Researcher: The target is the 4-vinyl reductase 4VR domain-containing protein from the Asgard group.
Target sequence: MGVKGKIAWNFMTDKVSEVLFQATYRELMNLLMSTSENVDEINRKMKDIGFRVGETLLMDYADRIRAHAGQFHEFANTLQLAYKVNSGQQFTDIQISEDRKTIKFTDADCPICAGVHITDMPGLQYCVIVSGVFDAVMKLRGFQAESFQESCRALGDENCTWTLALR
Starting minibinder sequence: MSEEKRARIKALAEFAMSQGEEEGKDDGEVIEEYLSALRKFDEEEMIELAVQVMTLWARRQLRLMR

This is the structural model for those sequences.
């Protein structure tokens, strides 16, 4: 997309940057598949990368997040914002459990795994980097919570889903 | 990893996330140059690059939302 004149270049740069972001993710995953002993190790490494990204971003916004007065389940909107920042998209659905201790996030058009098809790797959490960012947000706010990826389109599921649950 | 190598990786990430400023290149040339550079990295280098790229991407998205 060469339409990157000075006025429009931020938008077109974002499209090229999205492709380079996806390329970085794919090459990282390919490398980790070749250097890791099992799927659990891949999942842990990817989630740690997401945690480190989240920590770095939160250094800039820590006071605003700490000052957020909401209970755990009310934090869903803050996490929607974090997702939009990291992926450029909004979740297509957010469900809060009846006991308000679990939040399920769904994206039907996740850009991280777009065009990726994975077989023979049961248990792989291809987009678990999102959960790493969520864990960093939760740690900063002081919630004892953990996130995992429950489904992924790259593995043949209908949607990408992540859960975040109080421990 | 040395601080010099970490600085070079950060510079590559900054280059990648600033793409679209150079005239005369199309998206294919930028993508292929980037992929060529990535394929030379070991695991530690690739992880560091990924953290830098994803952090810069997120910060750019924050600026664009305002």
Everything said here about binding is inferred by computation, not observed in an experiment. The first candidate carries four swaps: M17L in helix 1, L38Y in helix 2, and R59F and M65D in helix 3. How does it compare with the parent sequence?

Modeller: It is predicted to be strongly harmful, so the parent sequence stays as it is. M17 only grazes the target's S17, L20 and F21, and L17 holds none of them. Y38 still rests on the target's E27, as L38 does. R59 gives up its salt bridge to the target's D60, and F59 merely grazes T56. M65 lies against K84 and V85, while D65 has no steady partner. A likely factor is the lost charge pairing at 59, but the four swaps can't be separated.

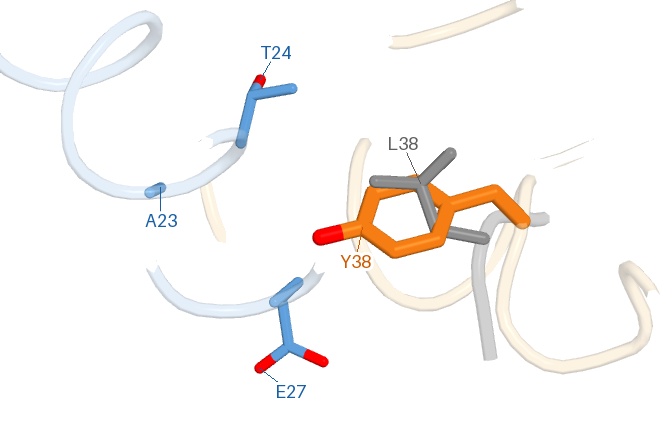
Close-up of L38Y, with the old side chain gray, the new one orange and the target's A23, T24 and E27 blue. Only one of the repeated predictions is pictured each time, with dashes for its possible hydrogen bonds; the discussion ignores those that don't recur across predictions.

Researcher: Next, from the same parent sequence: Q19H and G20I in helix 1, with I47W and Q61L in helix 3. What happens?

Modeller: Predicted affinity is far lower, and none of these swaps is kept. H19 keeps the target's V16 but loses L20. Position 20 touches nothing steadily before or after. W47 reaches L32 and K45 as well as I49, the one residue I47 touches, and L61 adds N86 to V85. However, the binder's E43 loses its packing on L32 and K45. Perhaps the bulky W47 crowds E43, though the bundle doesn't prove it.

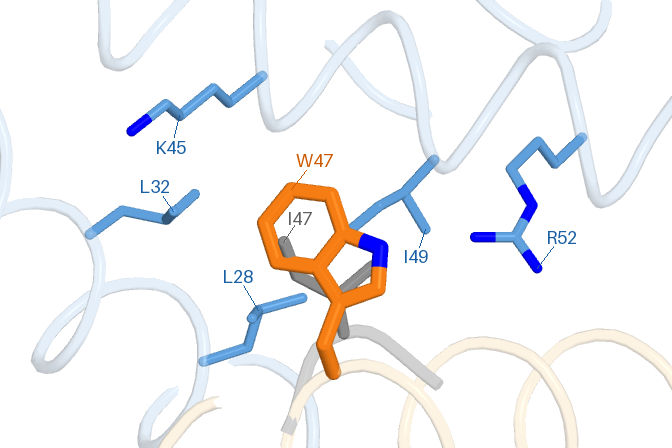
Close-up of I47W, with the target's L28, L32, K45, I49 and R52.

Researcher: Now a lighter candidate: L35I in helix 2 and D42N in the loop before helix 3. Does either matter?

Modeller: Together they are predicted to improve binding, and both pass into the parent sequence. L35 packs on the target's E27; I35 keeps that contact and adds A23. At 42, both residues only brush the target's L31. The extra nonpolar contact at 35 may contribute, but neither swap is tested alone.

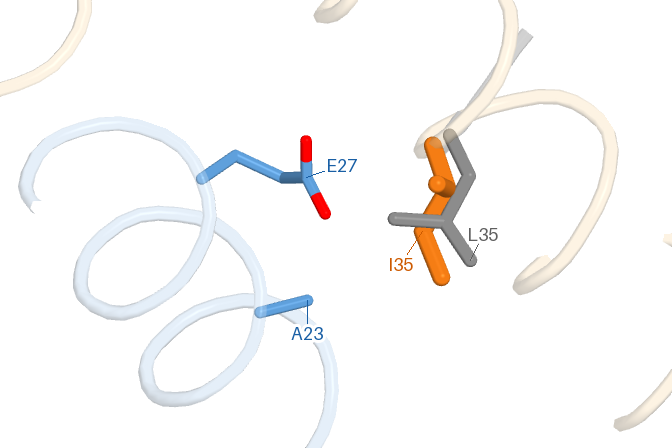
Close-up of L35I, with the target's A23 and E27.

Researcher: With those two in place, consider I31K and Y34L, both in helix 2. How does the pair fare?

Modeller: The pair is predicted to destabilize the complex badly, so the parent sequence keeps I31 and Y34. I31 sits on the target's V19 and L20; K31 keeps only V19 and lies close to R26, another positive charge. Y34 packs on L20 and hydrogen-bonds to T24, whereas L34 keeps the packing alone. The likely costs are charge repulsion at 31 and a missing polar link at 34, in unknown proportion.

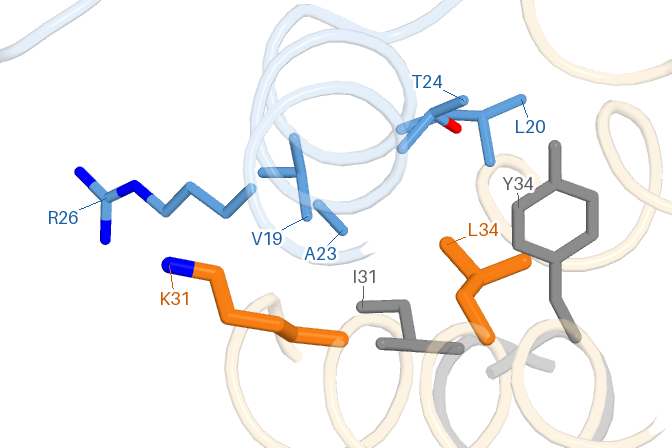
Close-up of I31K and Y34L, with the target's V19, L20, A23, T24 and R26.

Researcher: What if position 31 turns negative instead? This candidate has I31E, plus W57L in helix 3.

Modeller: It is predicted to impair binding, and the parent sequence is unchanged. E31 holds the target's V19 but not L20. W57 packs on E18 and F21; L57 packs on S17 and F21. Y34 picks up A23 and T24, while M17 loses F21 and Q19 loses both V16 and L20. A smaller, non-aromatic side chain at 57 may fill the site less well, but the swap at 31 could share the blame.

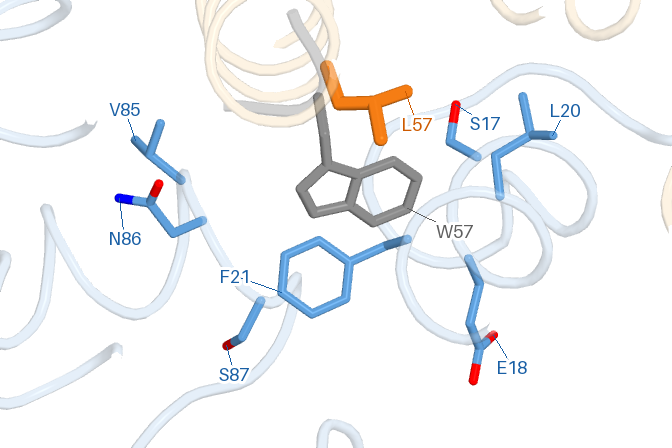
Close-up of W57L, with the target's S17, E18, L20, F21, V85, N86 and S87.

Researcher: Then two swaps far apart: K25Y in the loop between helices 1 and 2, and Q61R in helix 3. Do they register?

Modeller: Hardly. They are predicted to be harmless, with no real gain, so neither is adopted. K25 has no steady contact, and Y25 only skims the target's D14 and V16. Q61 packs on V85; R61 spreads loosely over K84, V85, S87 and G88. Swapping one firm contact for several weak ones may roughly balance out.

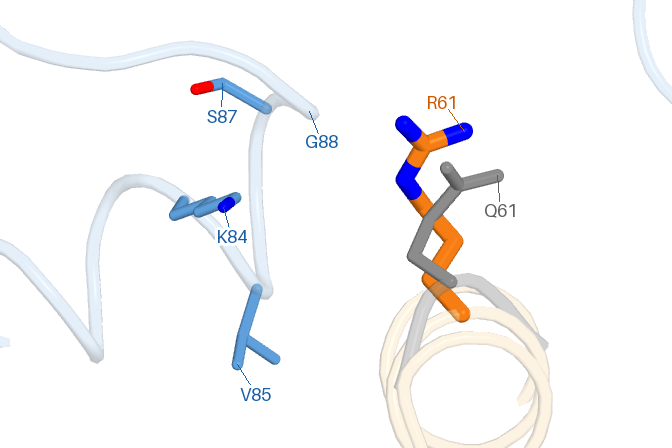
Close-up of Q61R, with the target's K84, V85, S87 and G88.

Researcher: A heavier candidate now: L38Y in helix 2, with E43R, A50L and A58I in helix 3. Does the interface hold?

Modeller: Apparently not. The predicted loss is large, and the parent sequence stands. The model no longer settles on a trustworthy arrangement, so the new contacts can't be read. In the parent sequence, L38 packs on the target's T24 and E27. E43 packs on L32 and K45, hydrogen-bonds to T35 and forms a salt bridge with K45. A50 lightly touches T24 and L28, and A58 rests on L57 and V85. E43R puts a positive charge where a negative one pairs with K45, a plausible cause among four swaps.

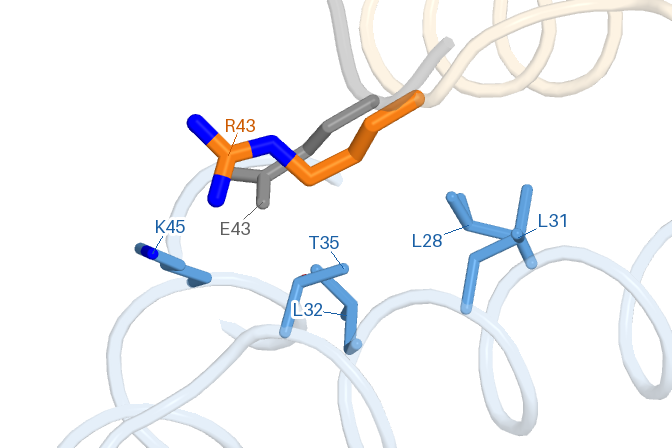
Close-up of E43R, with the target's L28, L31, L32, T35 and K45.

Researcher: Next come E21L in helix 1, Y34V and L38N in helix 2, and W57F in helix 3. What is the verdict?

Modeller: Predicted affinity drops sharply, and nothing is carried forward. L21 gains the target's T13, where E21 has no steady contact. V34 only brushes L20 and lacks the hydrogen bond Y34 makes to T24. N38 loses both T24 and E27. F57 keeps E18 and F21 and adds S17, so its own contacts give no sign of trouble. The thinner contacts at 34 and 38 are the likelier reason, though this remains a bundle.

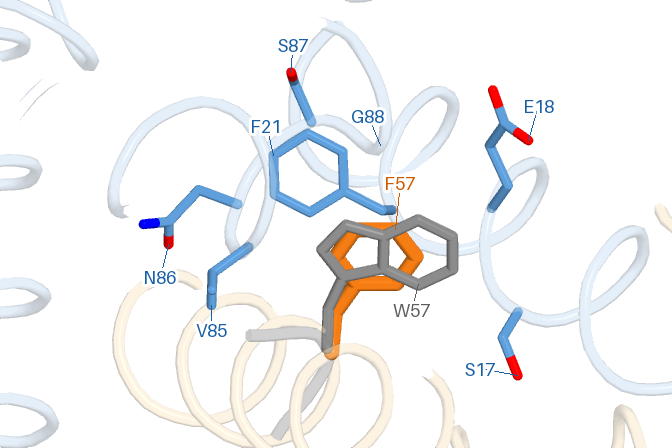
Close-up of W57F, with the target's S17, E18, F21, V85, N86, S87 and G88.

Researcher: Consider E21D in helix 1 with A50M in helix 3. Is there room for the longer side chain at 50?

Modeller: It seems so: the pair is predicted to be helpful, and both swaps join the parent sequence. A50 barely reaches the target's T24 and L28, whereas M50 packs on F21, T24, Y25, L28 and I49. D21 lightly touches D14 and V16, where E21 has no steady contact. The larger nonpolar surface at 50 probably matters most, but D21 comes along untested by itself.

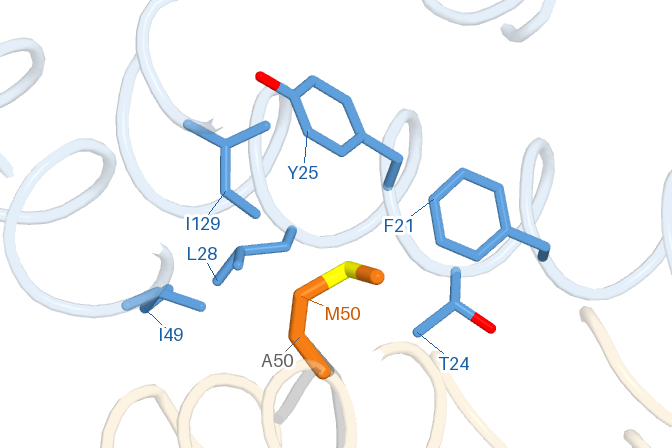
Close-up of A50M, with the target's F21, T24, Y25, L28, I49 and I129.

Researcher: From this updated parent sequence, try M54S in helix 3 and R66Q at the C-terminal end. Is M54 essential?

Modeller: Not by this test: there is essentially no predicted change, and the parent sequence keeps M54 and R66. M54 packs on the target's F21, V53, N86 and I129, while S54 retains only V53. R66 hydrogen-bonds to Y61 but sits near the like-charged R64; Q66 just touches R64. R59 regains a salt bridge with D60, which may offset some of the loss. Otherwise the contacts don't explain why so much lost packing costs so little.

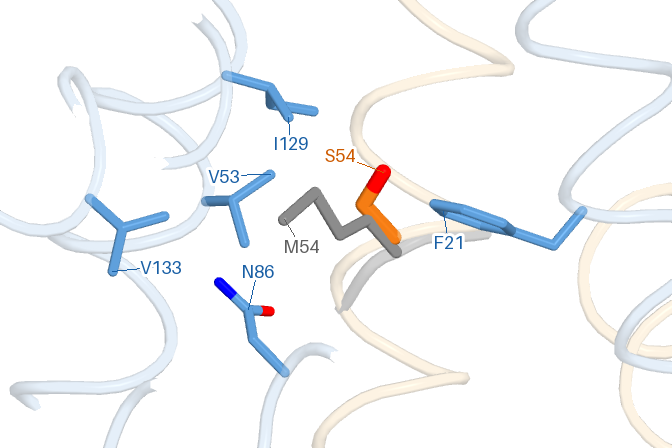
Close-up of M54S, with the target's F21, V53, N86, I129 and V133.

Researcher: What about two more helix 3 swaps, E48D and M65W?

Modeller: They are predicted to impair binding, so both are dropped. D48 keeps the salt bridge that E48 makes with the target's R52. M65 packs on L81, while W65 moves to K84. Elsewhere, M17 loses L20, L38 loses T24 and Q61 loses V85. With the charge pairing intact at 48, the bulkier 65 is the more likely problem, but the contacts don't settle it.

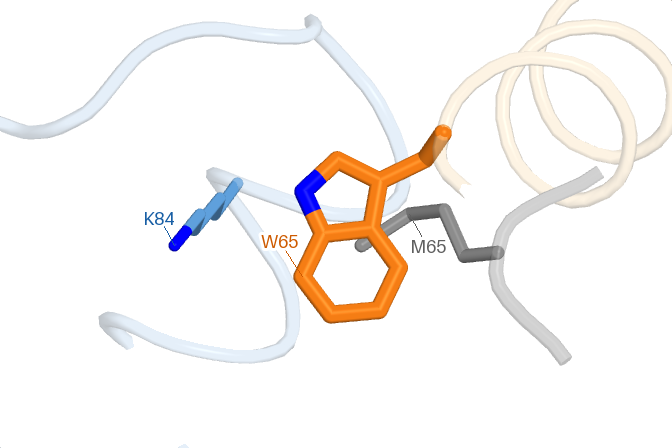
Close-up of M65W, with the old binder laid onto the new pose and the target's K84 shown.

Researcher: Now A16G in helix 1 with E43K in helix 3. How much do they change?

Modeller: A great deal: the pair is predicted to be severely harmful, and the parent sequence keeps A16 and E43. A16 packs on the target's L20, which G16 only grazes along with S17. K43 still packs on L32, adds L31 and keeps the hydrogen bond to T35, but its positive charge now faces K45 instead of pairing with it. That repulsion is a reasonable explanation, with A16G a possible contributor.

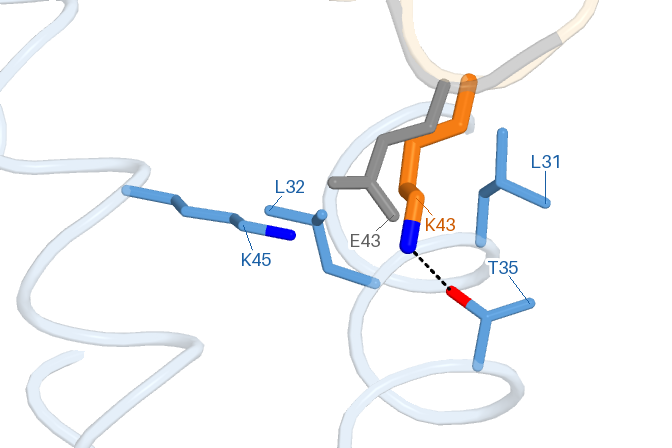
Close-up of E43K, with the target's L31, L32, T35 and K45.

Researcher: Does a larger aromatic suit helix 1? This candidate has M17W, plus I31L in helix 2.

Modeller: The combination is predicted to destabilize the complex, and it is not kept. M17 packs on the target's S17, L20 and F21; W17 holds only S17. L31 keeps V19 but loses L20, and A16 also loses L20. The tryptophan may be too bulky to settle against the nonpolar residues that M17 reaches, though I31L isn't cleared.

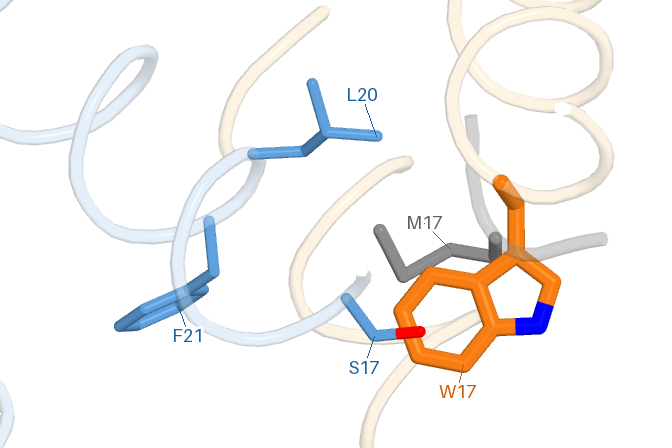
Close-up of M17W, with the target's S17, L20 and F21.

Researcher: Next, A16L in helix 1 and N42D, which restores the starting residue in the loop. Does the extra bulk at 16 help?

Modeller: No predicted gain appears; the loss is large, and the parent sequence keeps A16 and N42. A16 packs on the target's L20, yet the bigger L16 merely grazes it. Contacts at 42 are the same light touch on L31 either way. M17 also loses F21, while Q19 and D27 both lose V16. Extra size at 16 may push neighbouring residues off the target, but N42D can't be ruled out.

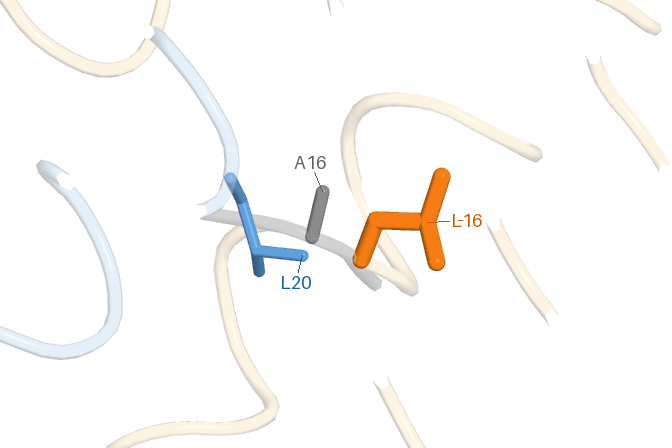
Close-up of A16L, with the target's L20.

Researcher: Four swaps follow: D27I and L38I in helix 2, M46L and Q61N in helix 3. What do they do together?

Modeller: Together they are predicted to stabilize the complex, and all four enter the parent sequence. I27 stays on the target's V16. I38 keeps E27 but loses T24; L46 keeps L28 and L31 but loses E27. N61 still packs on V85 and adds a hydrogen bond to its backbone. That polar link may help, yet M17 loses F21 and Q19 loses V16, so the contacts don't show which swap earns the gain.

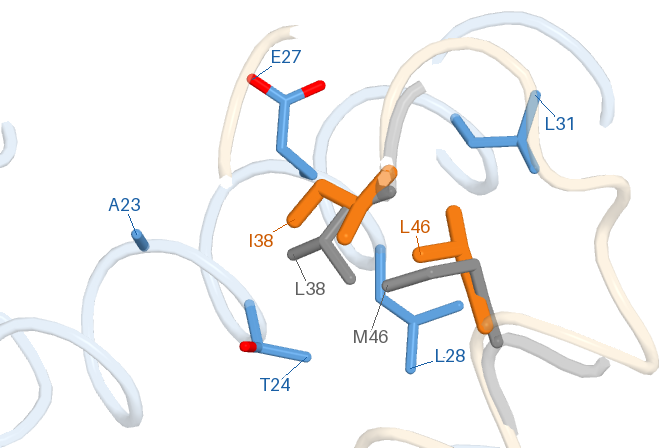
Close-up of M46L and L38I, with the target's A23, T24, E27, L28 and L31.

Researcher: On that new parent sequence, I31E returns, this time with W57F. Is the result different from I31E with W57L?

Modeller: Yes: this pair is predicted to be neutral, so the parent sequence doesn't change. E31 keeps the target's V19, as I31 does, and forms a salt bridge with R26. F57 retains S17, E18, F21 and S87 and adds T13 and N86. An aromatic ring at 57 may be what preserves the fit, although the surrounding sequence also differs from the earlier test.

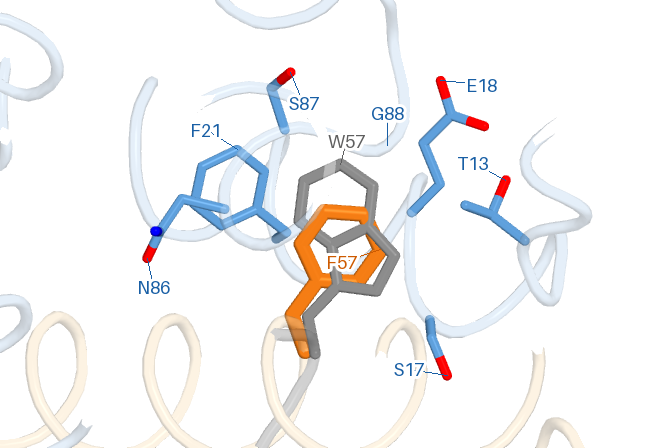
Close-up of W57F, with the target's T13, S17, E18, F21, N86, S87 and G88.

Researcher: Then a set of conservative swaps: I31V and R39K in helix 2, R60Q and L64M in helix 3. Do any of them shift the balance?

Modeller: Not noticeably. Predicted affinity is about level, and the parent sequence is retained. V31 still packs on the target's V19. K39 keeps both the packing and the salt bridge with E27, and Q60 keeps the hydrogen bond to S17. L64 only skims D14, and M64 has no steady contact. Similar chemistry preserving the main contacts probably explains the small effect.

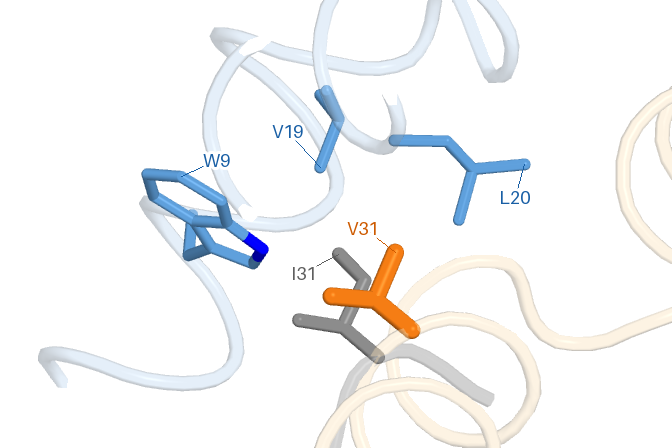
Close-up of I31V, with the target's W9, V19 and L20.

Researcher: And V30I in helix 2 with W57F once more?

Modeller: Again the swaps are predicted to be harmless but bring no gain, so neither is adopted. Neither V30 nor I30 has a steady target contact. F57 keeps S17, E18, F21 and S87 and adds N86. Phenylalanine seems an adequate aromatic stand-in for tryptophan here.

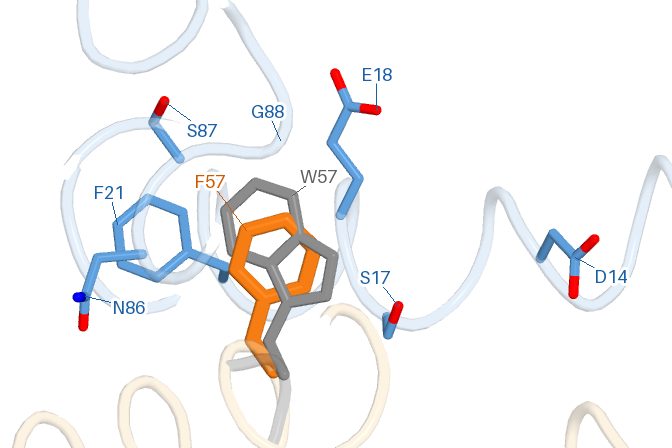
Close-up of W57F, with the target's D14, S17, E18, F21, N86, S87 and G88.

Researcher: Which sequence is best overall, and what does this target want from a binder?

Modeller: The best is the parent sequence carrying L35I, D42N, E21D, A50M, D27I, L38I, M46L and Q61N. Its predicted affinity is far higher than that of the starting design.
Final binder sequence: MSEEKRARIKALAEFAMSQGDEEGKDIGEVIEEYISAIRKFNEEELIELMVQVMTLWARRNLRLMR

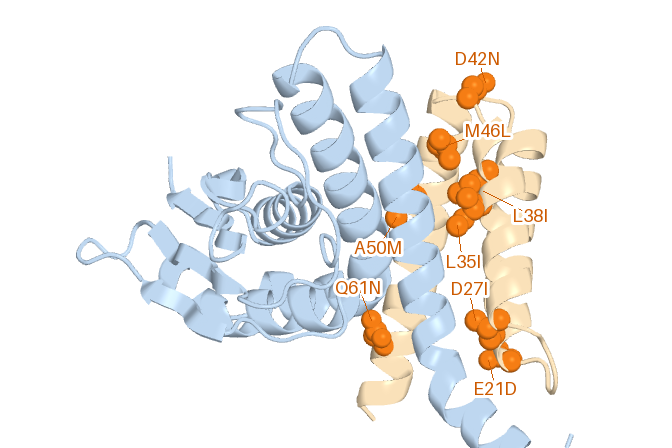
The whole final complex, target pale blue and binder pale orange, with side chains that differ from the start as orange spheres.

The predictions favor a mostly nonpolar face with a few well-placed polar partners. In the middle of helix 3, M50 covers the target's F21, T24, Y25, L28 and I49, and L46 adds L28 and L31. At 57, an aromatic looks best: phenylalanine matches tryptophan in two level trials, while leucine appears only in a weaker one.

Charge matters most clearly at 43. A negative side chain pairs with the target's K45, and both positive replacements sit in badly weakened candidates. At 34, tyrosine offers packing on L20 and a hydrogen bond to T24; leucine and valine both appear in large losses, always with other swaps.

In helix 1, alanine at 16 is the safest choice, since glycine and leucine both accompany large losses. Methionine at 17 is likewise favored over leucine or tryptophan, with the same caution about bundles. In helix 2, isoleucine fits at 35 and 38, while tyrosine or asparagine at 38 appears only in poor candidates.

Some positions are more forgiving. Position 31 tolerates valine, and glutamate in the later background, but lysine near the target's R26 looks risky. Asparagine at 61 suits V85, and arginine there is tolerated. M54 makes many contacts, yet serine costs little in the one pair tested, so a long contact list alone doesn't prove that a residue is essential.